# Shaping a Minibinder Against Acylphosphatase

The starting design is an 83-residue helical minibinder that rests its second and third helices against an acylphosphatase from Actinomycetota. All structures and binding effects here are computed rather than measured, and may be mistaken.

Target sequence: MTPIHDDATVARRVVVHGRVQGVFFRDTCRREATRLGVAGYIRNEPDGTVSAEFEGAPVAVDAMIAWMRQGPRHAVVDRADVEEISPSGREGFRVA

Starting binder: MKELIKKAEKLKEESKDNKDGEQAKNDFQEKLASIFIDMGFDKQEVYDKVYEKKMELKKENGKIRNLDQEEIIKVLLKIAENN

The two are predicted to dock like this:
Amino acid sequence: MTPIHDDATVARRVVVHGRVQGVFFRDTCRREATRLGVAGYIRNEPDGTVSAEFEGAPVAVDAMIAWMRQGPRHAVVDRADVEEISPSGREGFRVA
Amino acid sequence: MKELIKKAEKLKEESKDNKDGEQAKNDFQEKLASIFIDMGFDKQEVYDKVYEKKMELKKENGKIRNLDQEEIIKVLLKIAENN
């Protein structure tokens, strides 16, 4: 049984499609997640997408999802696939 | 300027076993840009300068590609020269 880490923690997985690699999506995401106190990771996938998992307070995770749908200045996000997942107790945010 | 060059050289050494693929170039570009920003350079200027160079090379070569290590180092050191 995976314990619930605290009552105010949610987690989501996001995959963004479009012109999303090579535009500093990962570094800008890490800086935004750090500012909002959101744990997790972001990575470039071999298929050209960018995937991330975010864990934290619901309002902060919602803000990260909204940020991911927009992307950094030179990105073009055509689609964001969002899935609720179970919190895993992550600390900090990593570029993977 | 000398500190930036030292950090760039250290990153090249850390990347020496994996430098030639598009993912590796993208990773190096991102890490070096992050180093500059962490040292106090303007975030949007750093990202924009890299993007401008990619677009400049696209006009010259017909295709956009990730910058190799020497190209990204030159772009970012130019920012340091102007500050």

Binder residues Q29, E30, A33, Y47 and V50 surround the target's loop residue F24. Nearby, binder acids pair with target arginines: D27 and E30 with R26, D38 with R31, and D48 with R73. Every replacement is made in the binder, on the best version so far, called the working design.

## Round 1

Q: Binder D48, in helix 3, forms a salt bridge with target R73 and a hydrogen bond with target H74. How does predicted affinity change with D48T?

A: It falls sharply, and no reliable bound arrangement emerges. Threonine is neutral and branched, so it probably cannot replace the carboxylate against this loop.

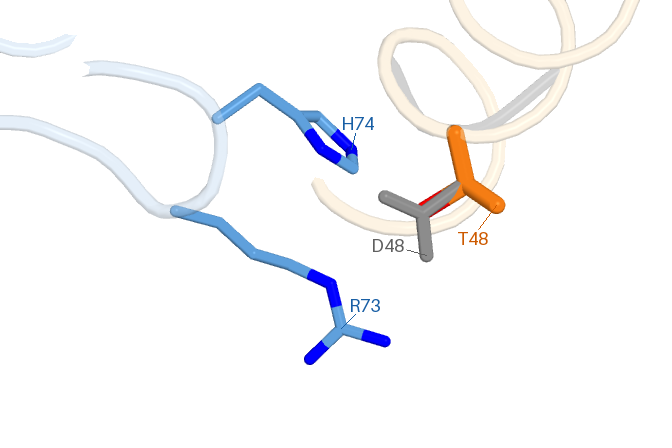
D48T overlaid on the earlier pose, with the old side chain gray, the new one orange, and target R73 and H74 blue. Each close-up shows one of several predicted models, with close polar atoms joined by dashes; some don't hold up in repeat predictions, and the text doesn't count them.

## Round 2

Q: Binder N26, in helix 2, hydrogen-bonds to target R26. Does the N26D variant hold onto the target as well as before?

A: Yes, and it is predicted to hold even better, so N26D joins the working design. The aspartate forms a salt bridge with target R26 and hydrogen-bonds to target N44 and the G22 backbone, although binder S34 loses its backbone bond to target R31. Adding charge without bulk seems to suit this spot.

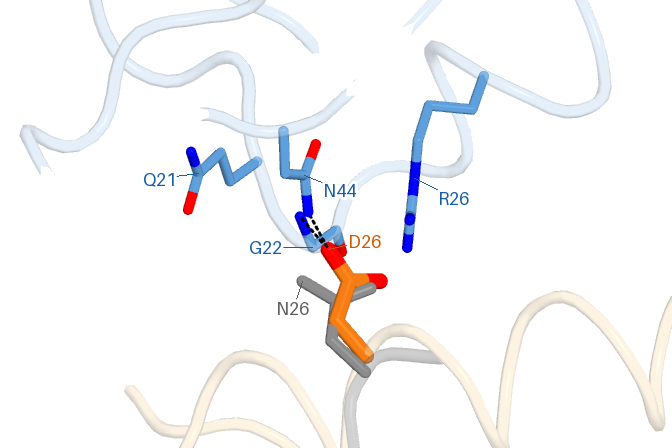
N26D beside target Q21, G22, R26 and N44.

## Round 3

Q: Binder D26 now links target G22, R26 and N44. Is binding better after D26E, or not?

A: It is predicted to be worse, and aspartate stays. Glutamate keeps the same partners, and binder Q23 and S34 even gain contacts. The contacts do not explain the loss, though a longer side chain may cost more to hold in place.

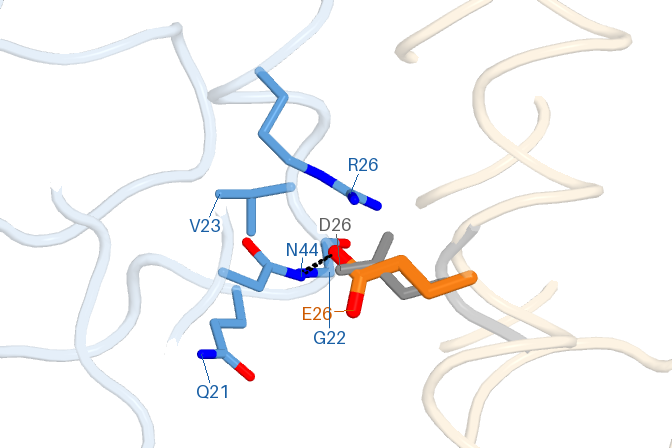
D26E beside target G22, R26 and N44.

## Round 4

Q: Binder E9, in helix 1, and D20, in a loop, make no lasting target contact. What is the predicted effect of E9K+D20E on binding?

A: Negative. Neither new residue engages the target either, leaving the cause unclear. The pair is dropped.

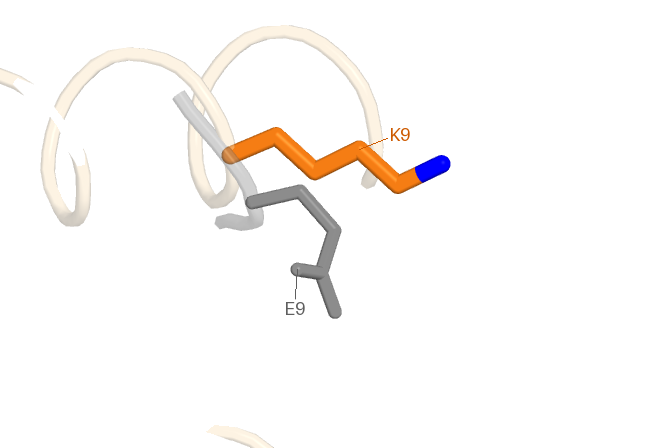
E9K, with no target residue near enough to draw.

## Round 5

Q: Binder Q29, in helix 2, lies against target F24, while binder E9 is off the interface. Is E9K+Q29M deleterious to binding?

A: No, it is predicted to be advantageous, and both replacements enter the working design. Methionine touches target G22 as well as F24, binder E30 gains a bond to the target F25 backbone, and binder S34 regains its backbone bond to target R31. A flexible nonpolar chain plausibly suits the aromatic ring, and binder K9 stays out of contact, but neither replacement is tested alone.

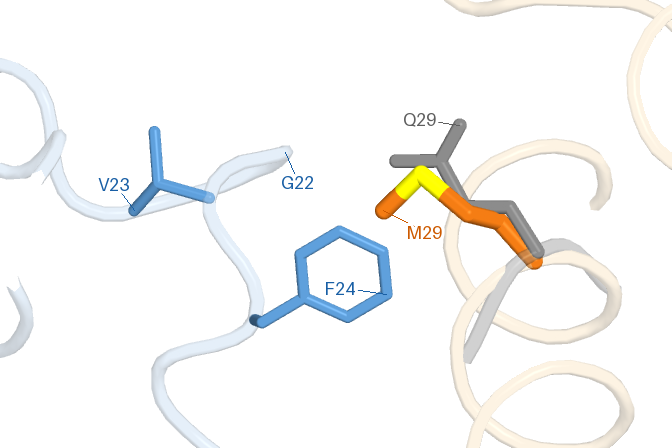
Q29M beside target G22, V23 and F24.

## Round 6

Q: Neither binder K25, in helix 2, nor I64, in a loop, consistently touches the target. How does predicted affinity change with K25A+I64V?

A: It falls, and neither is kept. The new residues remain out of contact, yet despite some added packing nearby, binder D26 loses its bonds to target G22 and R26, and binder Q23 its bond to target N44. The smaller side chains may shift helix 2 indirectly.

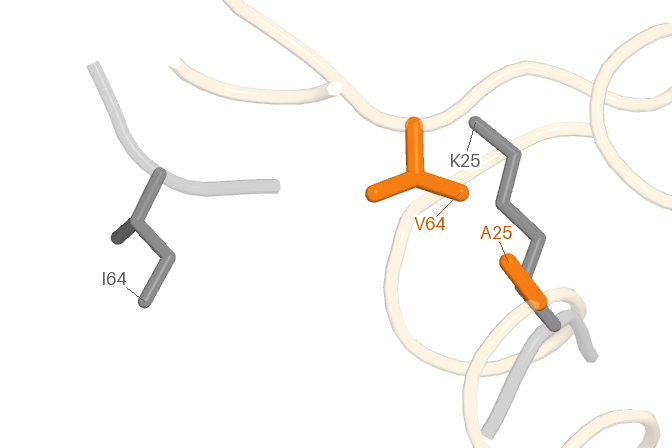
K25A+I64V, with no target residue near enough to draw.

## Round 7

Q: Binder K54, in helix 3, hydrogen-bonds to the target G22 backbone, while binder loop residue L67 has no regular partner. Does K54Q+L67E hold on as well as before?

A: Yes, about as well by prediction, so the working design stands. Glutamine preserves the bond, which may explain the tolerance, and binder E67 stays off the target. Binder Q23 and E30 lose bonds to the backbone of target E45 and F25, respectively.

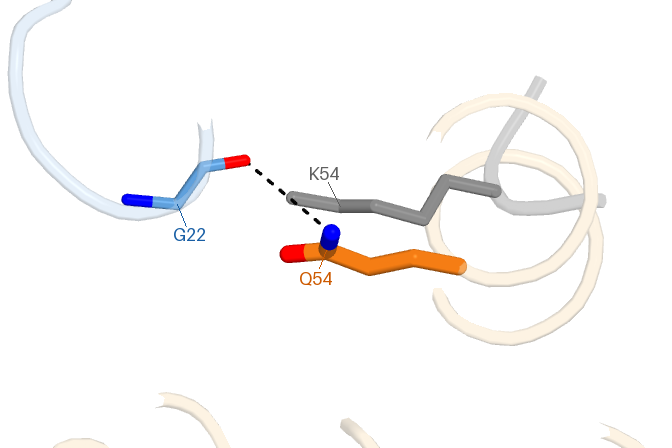
K54Q beside target G22.

## Round 8

Q: Binder K25 and loop residue F41 lack lasting target contacts. Is binding better after K25A+F41Y, or not?

A: Predicted binding is worse, and the pair is discarded. Neither newcomer engages the target. Binder Y47 gains a bond to target R31, but binder Q23 and D26 lose hydrogen bonds. K25A, shared with round 6, is a suspect, though never isolated.

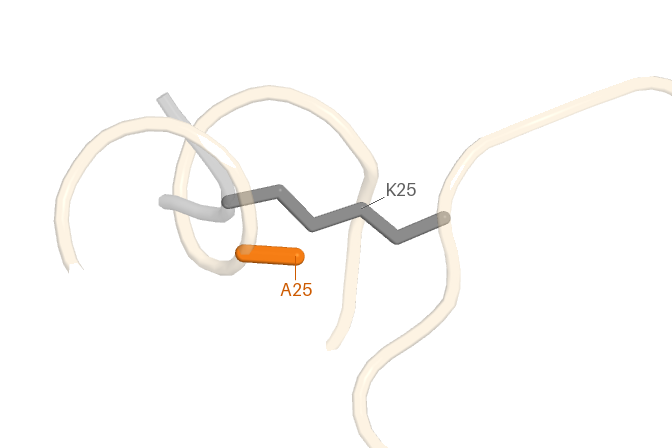
K25A, with no target residue near enough to draw.

## Round 9

Q: Binder K43, in helix 3, only grazes target R31. What is the predicted effect of K43D on binding?

A: Negative. An acid near arginine looks attractive, but no lasting contact forms. Binder Y47 gains a bond to target R31, while binder Q23 loses its bond to target Q21, and binder E30 those to the target F24 and F25 backbone. The harm may be indirect, and lysine stays.

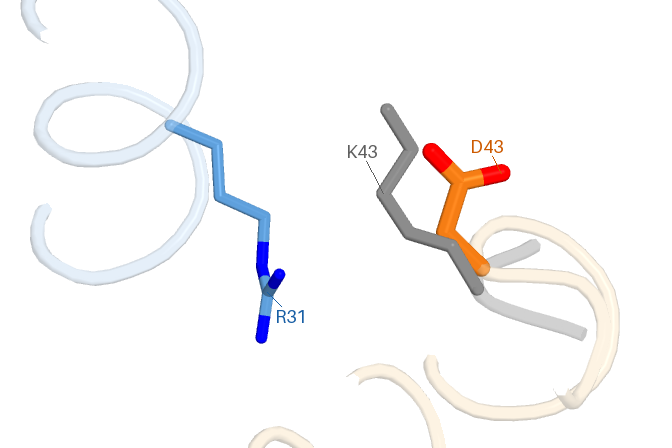
K43D beside target R31.

## Round 10

Q: In helix 2, binder M29 covers target G22 and F24, and binder S34 hydrogen-bonds to target D27, R30 and R31. Is M29L+S34E deleterious to binding?

A: Yes, strongly so in the prediction, and both are rejected. Leucine only brushes target F24, and binder Q23 loses its hydrogen bonds. Glutamate pairs with target R30 but sits close to the negative target D27. Lost packing and charge repulsion could both contribute.

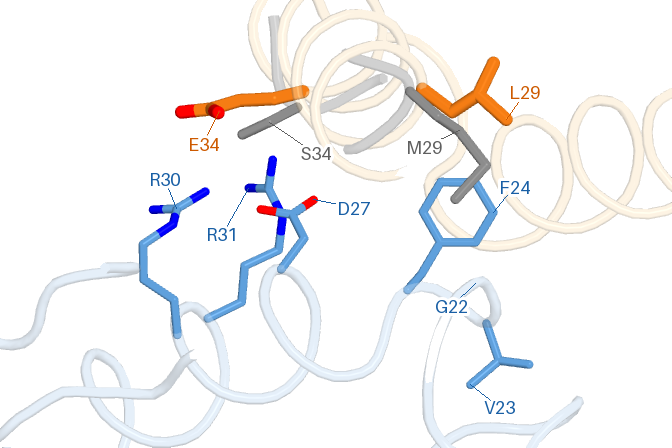
M29L+S34E beside target G22, F24, D27, R30 and R31.

## Round 11

Q: Binder E30, in helix 2, bonds to the backbone of target F24, F25 and D27 and pairs with target R26. Binder Y47, in helix 3, leans on target F24 and T28 and hydrogen-bonds to target D27. How does predicted affinity change with E30D+Y47F?

A: It falls steeply, with no dependable complex, and neither is kept. Shortening the acid and removing the tyrosine hydroxyl could each break hydrogen bonds.

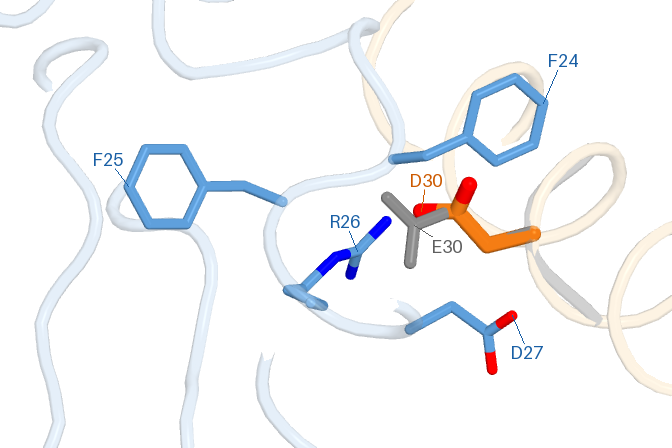
E30D overlaid on the earlier pose beside target F24, F25, R26 and D27.

## Round 12

Q: Binder E30 reaches the target backbone where a loop turns into a helix. With E30D alone, does the binder hold on as well as before?

A: No, it is predicted to hold far less well, and its placement is uncertain. Shortening the acid is damaging by itself, probably because aspartate cannot reach those backbone groups. Glutamate stays.

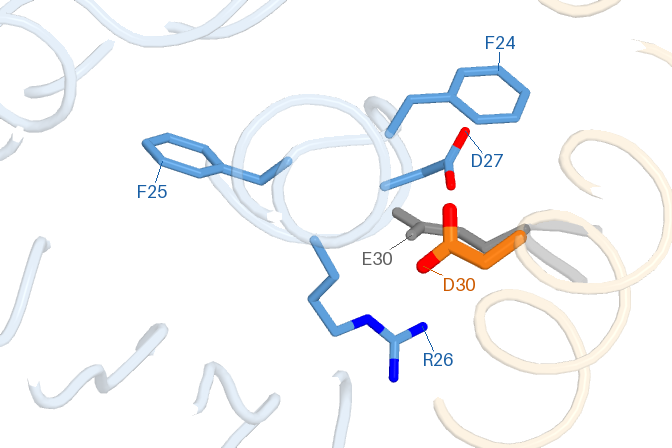
E30D overlaid on the earlier pose beside target F24, F25, R26 and D27.

## Round 13

Q: In helix 2, binder A33 nestles against target F24, and binder I37 against target R31. Is binding better after A33Y+I37Y, or not?

A: It is predicted to be much worse, with no convincing docked position, and the pair is dropped. The rings may crowd the interface, although their separate effects are unknown.

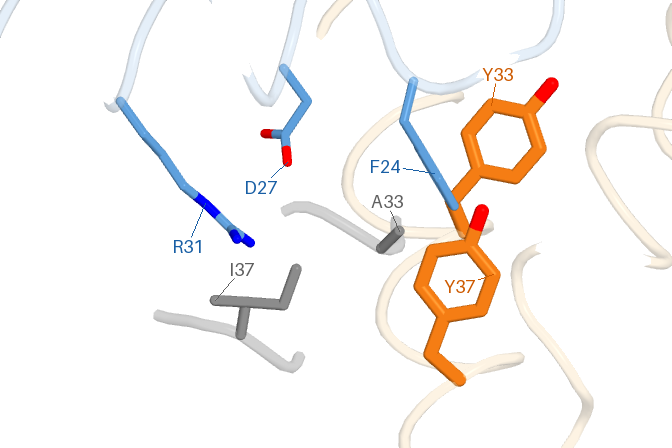
A33Y+I37Y beside target F24, D27 and R31.

## Round 14

Q: Binder K54 donates a hydrogen bond to the target G22 backbone. What is the predicted effect of K54Q alone on binding?

A: Neutral. Glutamine again makes the bond, suggesting that the charge is dispensable, though binder Q23 loses its bond to target N44. The working design keeps lysine.

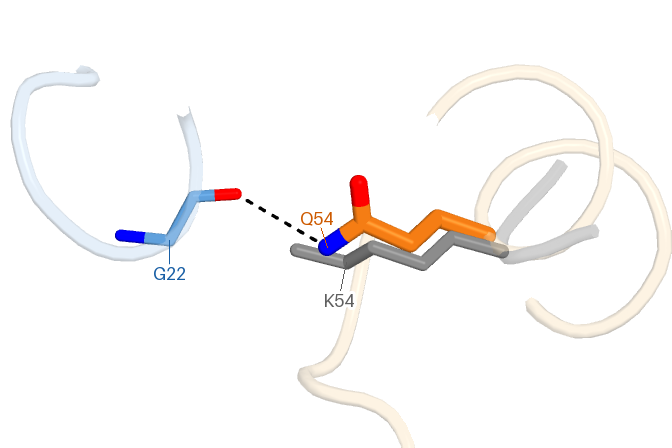
K54Q beside target G22.

## Round 15

Q: Binder E30 grips the target backbone and R26, while binder Y47 contacts target F24, D27 and T28. Is E30R+Y47W deleterious to binding?

A: Yes, severely so by prediction, with no trustworthy bound structure. Arginine would face a like charge and backbone groups that favor an acceptor, while tryptophan adds bulk and lacks the hydroxyl. Either could be responsible, and neither is kept.

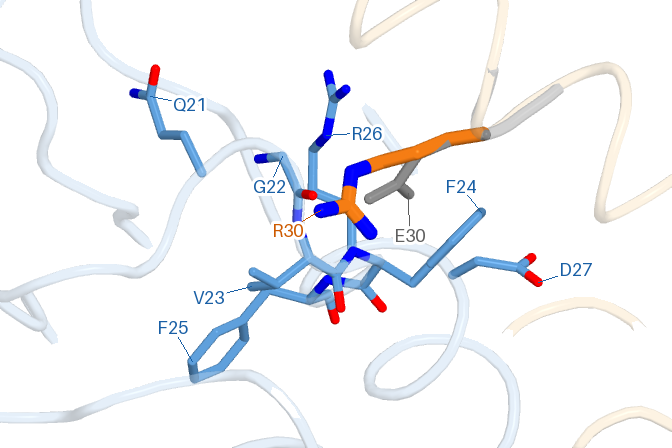
E30R overlaid on the earlier pose beside target F24, F25, R26 and D27.

## Round 16

Q: In helix 3, binder Y51 rests on target H74, and binder K54 bonds to target G22. How does predicted affinity change with Y51G+K54A?

A: It drops greatly, so the working design stands. Glycine merely skims target F24, and alanine finds no steady partner. The lost contacts probably matter, and glycine may also loosen the helix.

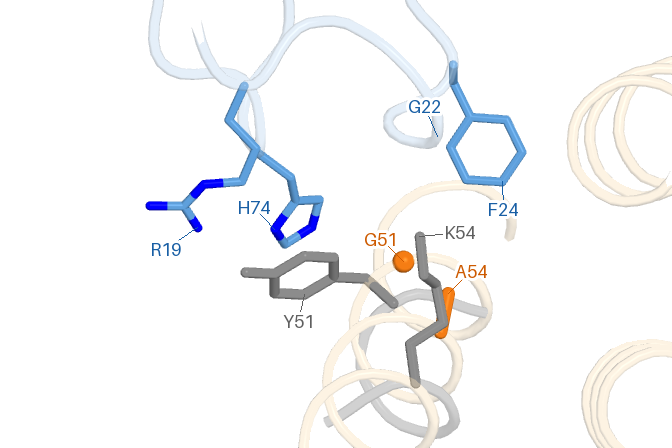
Y51G+K54A beside target R19, G22, F24 and H74.

## Round 17

Q: In helix 3, binder K43 lightly touches target R31, and binder V50 presses on target F24. Does K43H+V50Y hold on as well as before?

A: No, its predicted hold is far weaker, and both are rejected. Histidine makes no lasting contact, while tyrosine still meets target F24. Binder Y51 gains a bond to target R19, but binder Q23 and S34 lose bonds to target N44 and R31, respectively. The larger ring may displace the binder, though round 9 suggests that losing the lysine could also matter.

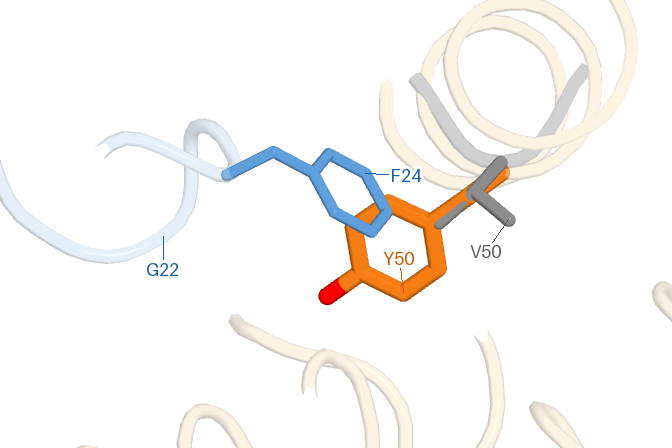
V50Y beside target G22 and F24.

## What the target wants

The best design comes from round 5 and carries E9K+N26D+Q29M. Its interface is confidently modelled, and its predicted binding is far better than the starting design's.

Final binder: MKELIKKAKKLKEESKDNKDGEQAKDDFMEKLASIFIDMGFDKQEVYDKVYEKKMELKKENGKIRNLDQEEIIKVLLKIAENN

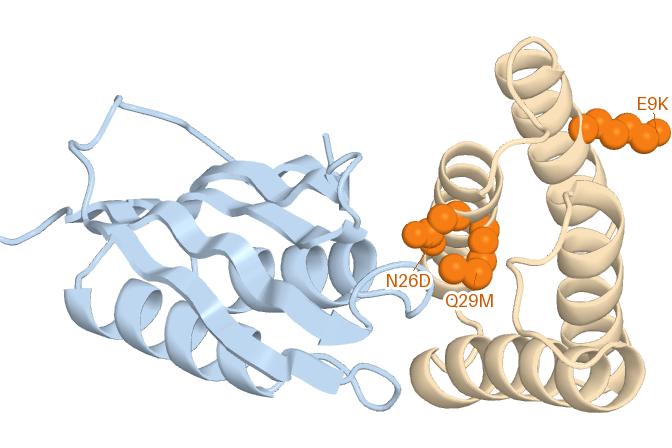
The final complex, with the target pale blue, the binder pale orange and the side chains of E9K+N26D+Q29M as orange spheres.

The predictions favor acids of particular lengths beside target R26: aspartate at binder position 26 and glutamate at 30. They also favor binder D48 facing target R73 and H74. Around target F24, the preferred design packs binder M29, A33, Y47 and V50, with binder Y51 against target H74. It keeps a small polar serine at binder position 34, while 54 accepts either lysine or glutamine as a hydrogen-bond donor.

The clearest things to avoid are lengthening binder D26, shortening E30, swapping D48 for threonine and making K43 acidic. Paired replacements suggest, less certainly, avoiding bulky rings at binder positions 33, 37 and 50, an acid near target D27, and trimming binder Y51 and K54. Even replacements outside the interface can weaken predicted binding.